# Tuning a minibinder against a phage portal protein

The target is a phage portal protein from Peribacillus, possibly a single domain of it: MKLAYKYDKNTLQYVPGGDILLNDNDPIPKWYTDNPPVTTGGQGMYKPKFVNGLWEEASENTIPIPPVLPKTEMEILQEDNLALKMAIAEMAEKIESEKIEMMLAVAELAELIKGGA

The starting design is an 83-residue minibinder: GLTKAEREVEESIIERMQAYYNSALAIFQQVLKDDTEEARRRLAATLSILEEFAEDPRPAVAEEAKSLLRSLFELFREARRRQ

The predicted pose of the binder on its target:
């Protein structure tokens, strides 16, 4: 089985949630690609656009406009937590042991794709 | 209501969650071709991030995370059904 990734025929932007499973010998439908929208490092792209057979990240992904009002304590903690998780996801194979038990609950989802009874 | 700054933060988080969803799909494709413990751990770690966003107190963030997880689980279930 393989995945095919949908992009919009007019904007060429990736359509999150439009992805489909195909059999290995199935032709790739129009407006789909079997090229995953990820960077060379294997990380998912921001709002990818499929141009000339390649995924490109949207340039507006770079720098947000600074907020006018101070962030709440909860927003600050959540932003810091997100940055940590992104770093961990980039280095997931190098990060160890202390998180294994938390990851066991999520690993059940991976077993579903193996067809385990 | 949300201020402009609060809305921009929510949109940035949503865009980052969609990038994590793309990473999960790429790892899932690797598991479909060659199921390894390393790929399972990477998939689990990525799903855990989305699951934490599903508990975010901001409704727009939480609902987007739940929608992305639902899409992933539907693909997982379809793959299991075909095997």
């Amino acid at each position: 089985m393989k995945l095919a990734y949908k992009y919009d025929k007019n904007t060429l932007q990736y359509v999150p949630g439009g992805d489909i499973l195909l059999n290995d010998n199935d032709p790739i439908p129009k407006w789909y690609t079997d090229n995953p929208p990820v960077t060379t490092g294997g990380q998912g792209m921001y709002k990818p656009k499929f141009v000339n057979g390649l995924w490109e990240e949207a340039s507006e992904n770079t720098i947000p406009i600074p907020p006018v009002l101070p962030k709440t304590e909860m927003e600050i903690l959540q932003e810091d937590n997100l940055a940590l998780k992104m770093a961990i996801a980039e280095m997931a194979e190098k990060i160890e042991s202390e998180k294994i038990e938390m990851m066991l609950a999520v690993a059940e989802l991976a077993e579903l794709i193996k067809g385990g009874a | 209501g949300l201020t402009k700054a609060e809305r921009e933060v929510e949109e940035s988080i949503i865009e980052r969650m969609q990038a994590y969803y793309n990473s999960a799909l790429a790892i899932f494709q690797q598991v479909l071709k060659d199921d390894t413990e390393e790929a399972r751990r990477r998939l689990a770690a990525t799903l855990s991030i989305l699951e934490e966003f599903a508990e975010d107190p901001r409704p727009a963030v939480a609902e987007e995370a739940k929608s992305l997880l639902r899409s992933l689980f539907e693909l997982f279930r379809e793959a299991r059904r075909r095997q």

All structures and binding effects here are computed predictions that only experiments could confirm.

## The first helix and the target's loops

The double mutation S12A/Q18N is predicted to strengthen binding. Both sites lie in the binder's first helix. S12 only grazes target Y46, and A12 similarly brushes target N61, while the shorter N18 keeps the contact that Q18 has with target P16. As the pose shifts, binder E15 trades a salt bridge with target K47 for a hydrogen bond to target S59, and binder L68 settles against P16. The benefit may come from this reseating, though neither mutation can be credited alone. This variant becomes the running best.

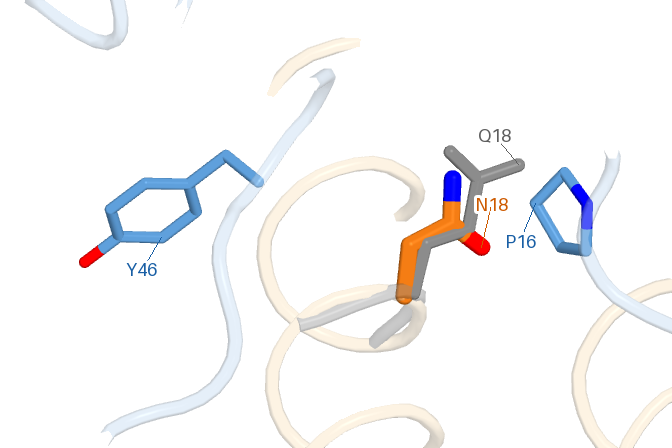
Q18N near target P16 and Y46, with the old binder overlaid on the new pose, the old side chain in gray, the new one in orange and target residues in blue. These views use one predicted model apiece and draw its polar contacts as dashes; the discussion ignores those that don't recur across predictions.

## Aromatic residues and the interface rim

F73Q/R80F, in the third helix, is inferior to the running best by the score. Position 73 has no lasting target contact with either side chain. R80 has none either, whereas F80 rests against target E90 in a shifted pose. An aromatic ring is a poor partner for a carboxylate, and losing F73 might disturb the binder's own packing, but the contacts do not settle the cause.

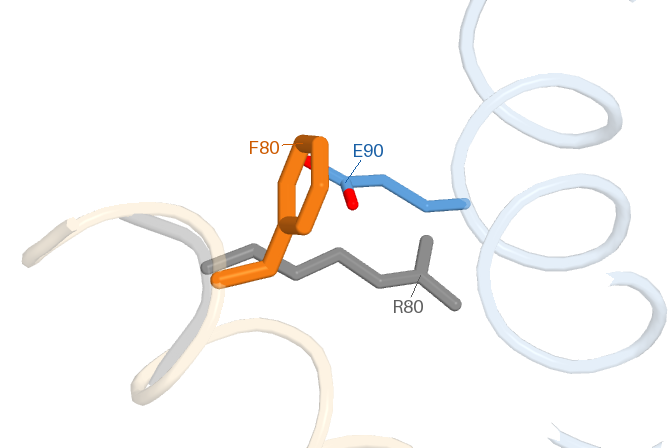
R80F beside target E90, with the old binder overlaid on the new pose.

F28L leaves predicted binding essentially unchanged. The pose moves, but leucine in the first helix lies against target L3 just as phenylalanine does. This strand residue seems to accept either hydrophobic partner, and the running best keeps F28.

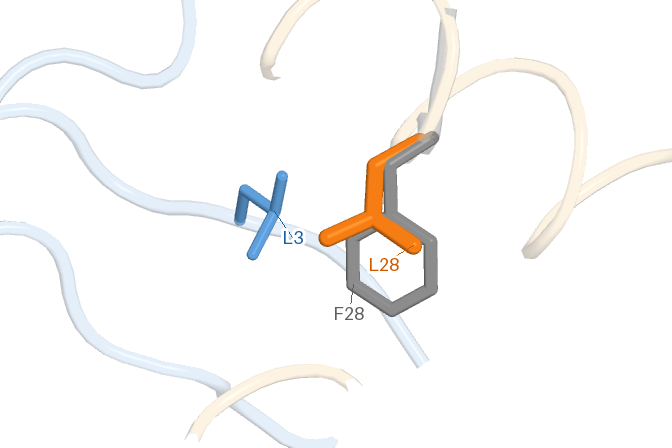
F28L beside target L3, with the old binder superposed on the new pose.

S23N/E78F is predicted to weaken binding. In the first helix, asparagine preserves the serine's hydrogen bond to the backbone of target G44, and in the third, phenylalanine takes over the glutamate's packing against target L21. The changes appear elsewhere. The shifted binder gains some contacts, including the salt bridge from its E15 to target K47, but its L32 and A79 leave target M1 and its R82 loses a hydrogen bond to the L21 backbone. Loosening that region plausibly outweighs the gains.

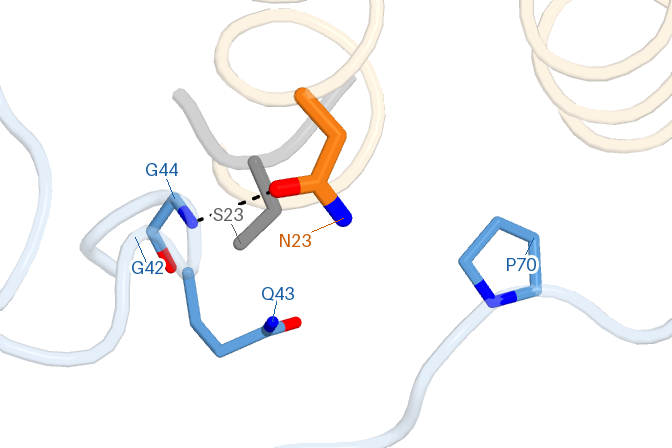
S23N among target G42, Q43, G44 and P70.

## The middle of the first helix and its surroundings

With L25H/E37L, the complex is predicted to be greatly destabilized, and no reliable pose emerges. In the running best, L25 of the first helix packs against target Y5 and D19, while E37 of the second has no persistent target contact. A polar ring in place of the interface leucine is the likelier cause, although the pair is not separated.

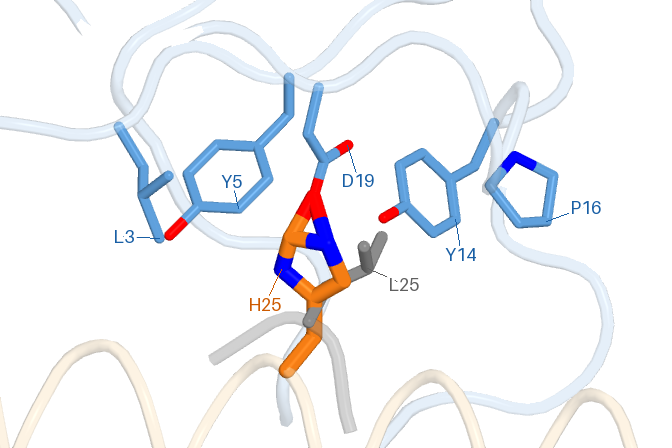
L25H with target L3, Y5, Y14, P16 and D19.

R16N/R80I scores about level with the running best and is not kept. In the first helix, R16 hydrogen-bonds to target Y46 and packs against Y46 and I65. With the pose shifted, N16 still touches I65 and bonds to target N61 instead. Position 80 makes no stable contact as arginine or isoleucine. The loops facing position 16 apparently offer a polar side chain alternative partners.

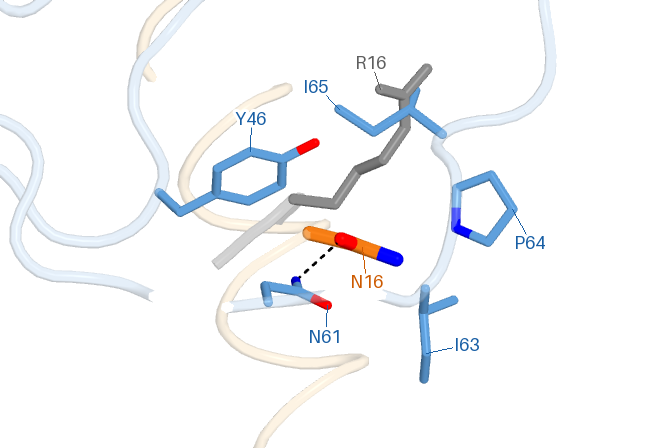
R16N near target Y46, N61, I63, P64 and I65.

R16Y/L25R is far inferior by the score. The model finds no trustworthy pose, so there are no new contacts to set against those of R16 with target Y46 and I65, or of L25 with target Y5 and D19. Arginine might seem a match for D19, but a long charged group could be hard to fit where leucine packs. This again casts suspicion on replacing L25, without clearing the bulky Y16.

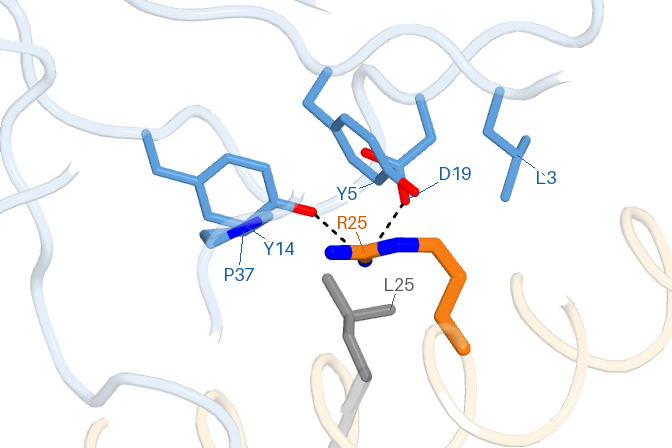
L25R with target L3, Y5, Y14, D19 and P37.

## The target's N-terminus and neighboring strands

E51Q/R82L is predicted to destabilize the complex. Near the end of the third helix, R82 packs against target M1 and L21 and hydrogen-bonds to target N23 and the L21 backbone. Leucine keeps the packing in a shifted pose, but its side chain cannot form those bonds, which probably explains the cost. In the second helix, E51 has no regular contact here, and Q51 merely skims target A83.

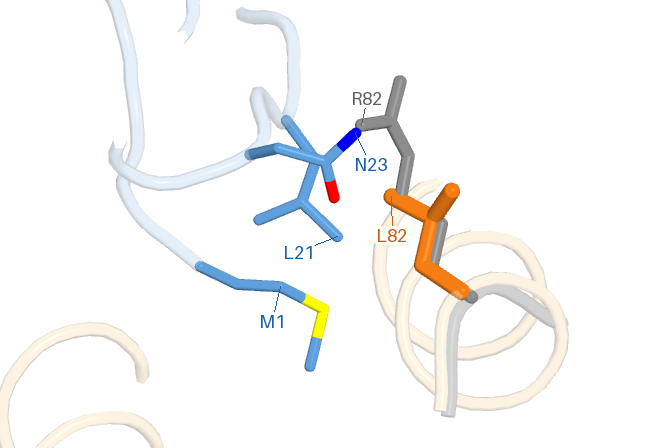
R82L beside target M1, L21 and N23, with the old binder overlaid on the new pose.

A19D/L75F is predicted to weaken binding severely, leaving no dependable pose. Binder A19, in the first helix, normally sits against target Y46, and binder L75, in the third, nestles among target L3, D19 and I20. Aspartate would put a charge against an aromatic surface, and phenylalanine may be too large for the leucine's space. Either could be responsible.

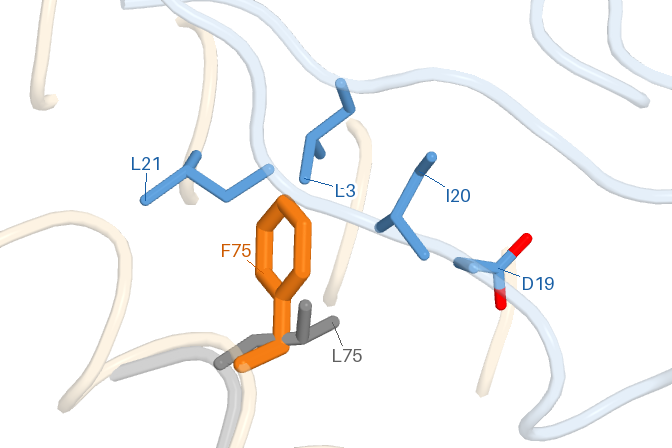
L75F near target L3, D19, I20 and L21, with the variant overlaid on the earlier design's pose.

## The edges of the binding face

V31M/D35W is inferior by the score. Neither position 31 in the first helix nor position 35 in the following loop holds a steady target contact, before or after mutation. The pose shifts, and binder Q29 replaces F28 against target L3. Losing that hydrophobic pairing may matter, and the extra bulk brings no lasting contact of its own.

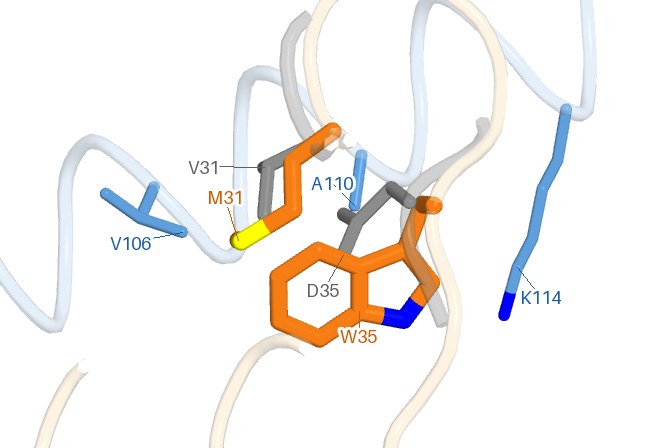
V31M and D35W with target V106, A110 and K114, the old binder overlaid on the new pose.

R16Q/L68R is predicted to stabilize the complex. Glutamine still packs against target Y46, but the arginine's hydrogen bond to that residue gives way to one with the backbone of target P64. In the third helix, R68 lies against target P16 as L68 does, presumably through the hydrocarbon part of its side chain. The pose shifts, and binder N22 loses its hydrogen bond to target Y14. Glutamine's reach may suit the P64 loop, but its share of the gain cannot be separated from that of R68. Both mutations enter the running best.

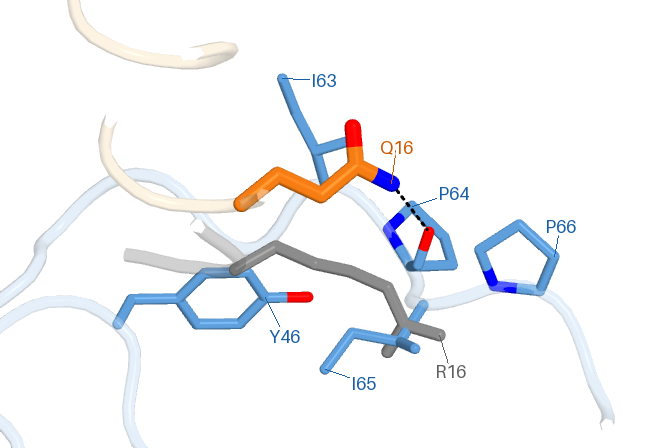
R16Q among target Y46, I63, P64, I65 and P66.

E74L makes no appreciable difference to predicted binding and is left out. The glutamate, in the third helix, has no consistent target contact, and leucine only just reaches target E93. A glancing encounter with a charged residue gives a hydrophobic side chain little to gain.

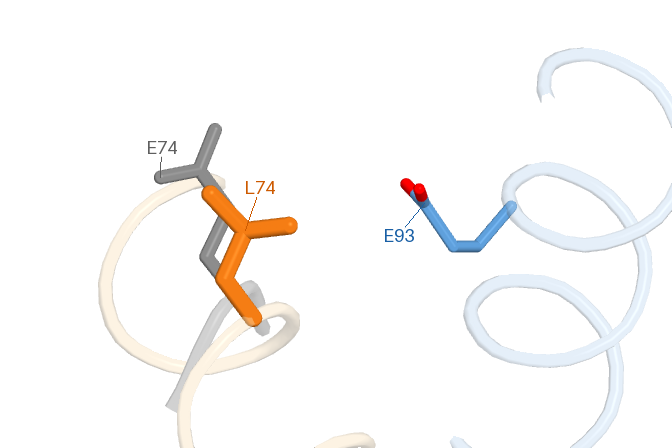
E74L near target E93.

For A12R/E51K, the score is again about the same, and the running best stands. Binder A12, which by now packs against target I63, becomes an arginine that forms a salt bridge with target E60. Meanwhile, reversing the charge at position 51 removes the salt bridge that E51 now makes with target K85. The shifted pose adds packing against target I65, V68 and I76. Gains and losses may cancel, so neither mutation is shown to be neutral alone.

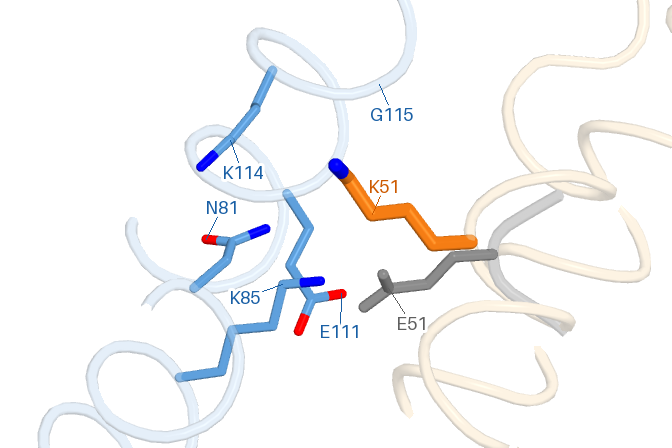
E51K with target N81, K85, E111, K114 and G115.

## The end of the third helix

R82Y on its own is predicted to weaken binding. Tyrosine touches target M1 but loses the arginine's packing against target L21 and its hydrogen bonds to target N23 and the L21 backbone. Binder Q16 also parts from target Y46, and binder L32 from M1. This single mutation shows that position 82 matters, probably because arginine combines a flexible stem for packing with hydrogen-bond donors at its tip.

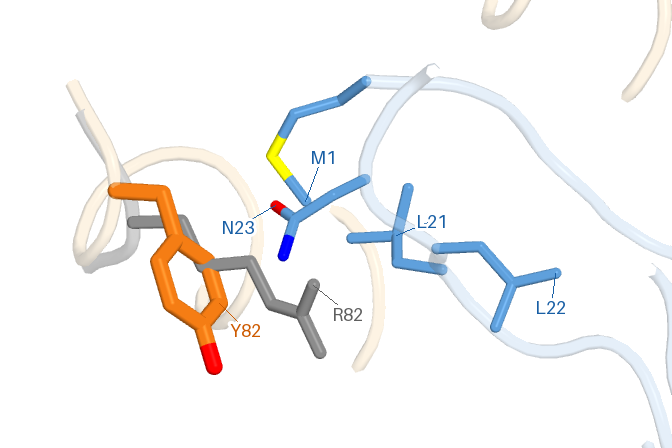
R82Y beside target M1, L21, L22 and N23.

E78Q/R82W is likewise inferior by the score. Tryptophan covers target M1, L21 and N23 but makes none of the arginine's hydrogen bonds, and Q78 has only a faint contact with L21, where E78 packs. In the shifted pose, binder A19 reaches target I65 and binder N22 regains its bond to target Y14, without making up the difference. Leucine, tyrosine and tryptophan all lose the polar contacts at position 82, suggesting that packing alone is insufficient there.

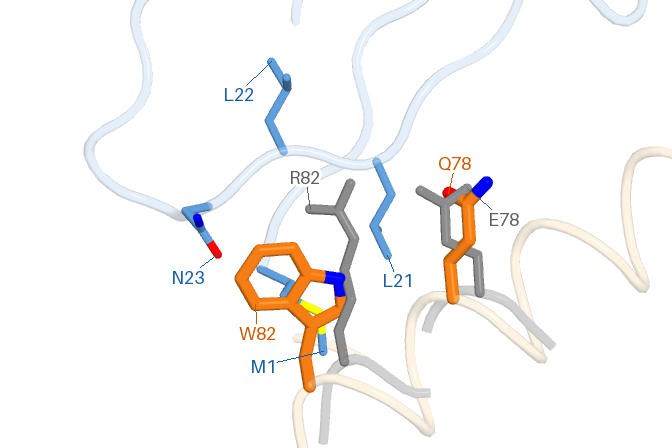
R82W and E78Q near target M1, L21, L22 and N23.

## The loops around target Y14, P16 and Y46

The single mutation N22V is predicted to strengthen binding. Binder N22, in the first helix, packs against target Y14, P37 and G44 and hydrogen-bonds to the backbone of target M45. Valine gives up that bond but keeps the packing. As the pose adjusts, binder Y21 gains packing against target G17 and D19, and binder L25 against target L3. A site lined by tyrosine and proline probably suits a compact nonpolar group better than an amide, which must shed water to fit. This variant is the new running best.

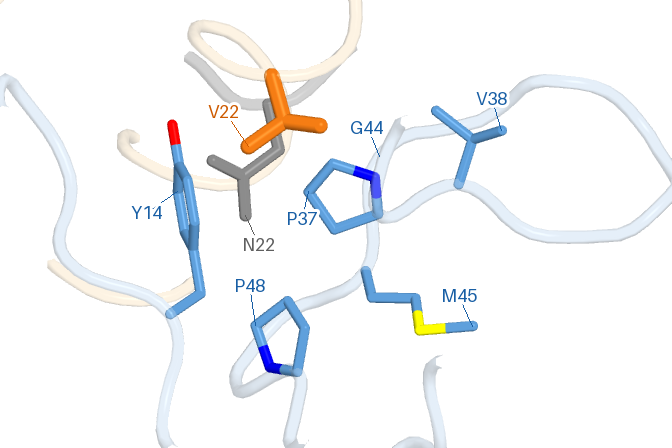
N22V among target Y14, P37, V38, G44, M45 and P48.

A19L/S48P is predicted to destabilize the complex. Leucine extends the alanine's contact with target Y46 to G44 and M45, while proline in the second helix removes the serine's hydrogen bond to target K85. The shifted binder picks up contacts with target V106, but its Q16 leaves Y46 and its Q83 leaves target M1. Leucine may crowd the loop, or proline, which lacks a backbone NH, may distort its helix. The two effects cannot be told apart.

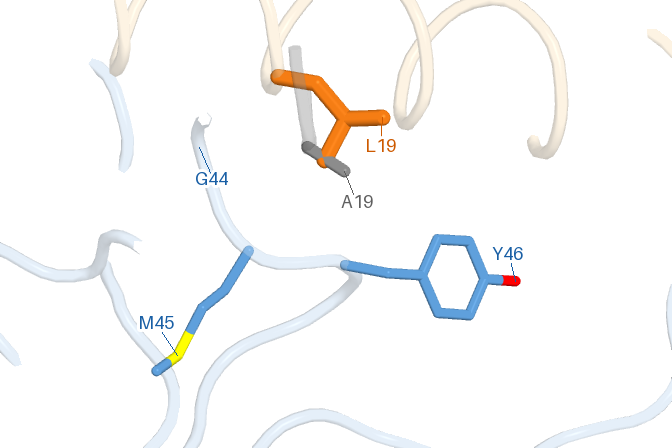
A19L against target G44, M45 and Y46.

R68K has little effect on predicted binding, so R68 stays. Lysine keeps the contact with target P16 and adds one with G17, while binder A19 slips away from target Y46 as the pose moves. Either long, basic side chain seems to serve here.

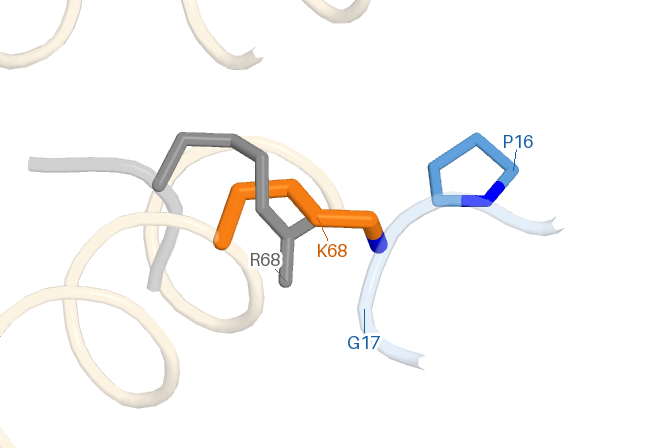
R68K beside target P16 and G17.

## The resulting interface

The best design overall carries S12A, R16Q, Q18N, N22V and L68R. It is far superior to the starting design by the score, and its interface is predicted with confidence.

Its sequence is: GLTKAEREVEEAIIEQMNAYYVSALAIFQQVLKDDTEEARRRLAATLSILEEFAEDPRPAVAEEAKSRLRSLFELFREARRRQ

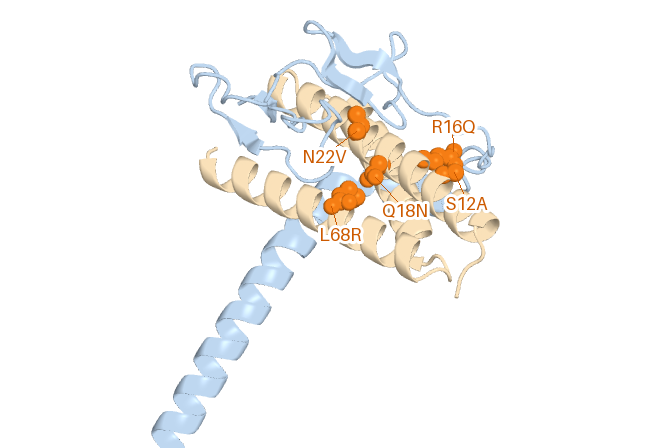
The whole final complex, with the target in pale blue, the binder in pale orange and side chains that differ from the start as orange spheres.

## What this target wants from a binder

The predictions favor compact hydrophobic residues at the center of the interface. Binder V22 fits against target Y14, P37 and G44, and is the only improvement traced to a single mutation. Binder L25 and L75 cover the surface around target L3, Y5, D19 and I20. Both are best kept, as is the small A19 against target Y46, although the evidence for each comes from paired mutations. Position 28 accepts phenylalanine or leucine against target L3.

Around this center, the predictions favor polar side chains that also pack. Arginine at position 82 has the clearest support, lying on target M1 and L21 while hydrogen-bonding to N23 and the L21 backbone. Binder Y21, never varied, bonds to target G17 and D19. Glutamine at 16 suits the region of target Y46 and I65, and asparagine at 18 and arginine or lysine at 68 rest on target P16. Binder S23 bonds to target Q43 and G44, while binder S48 and E51 engage target K85.

The modelled results argue against polar or charged replacements for L25, a charge at 19, extra bulk at 75, proline at 48 and hydrophobic substitutes for R82. Large nonpolar residues added at the rim bring no predicted gain, and a new contact is worth having only if the existing packing and hydrogen bonds hold up around it.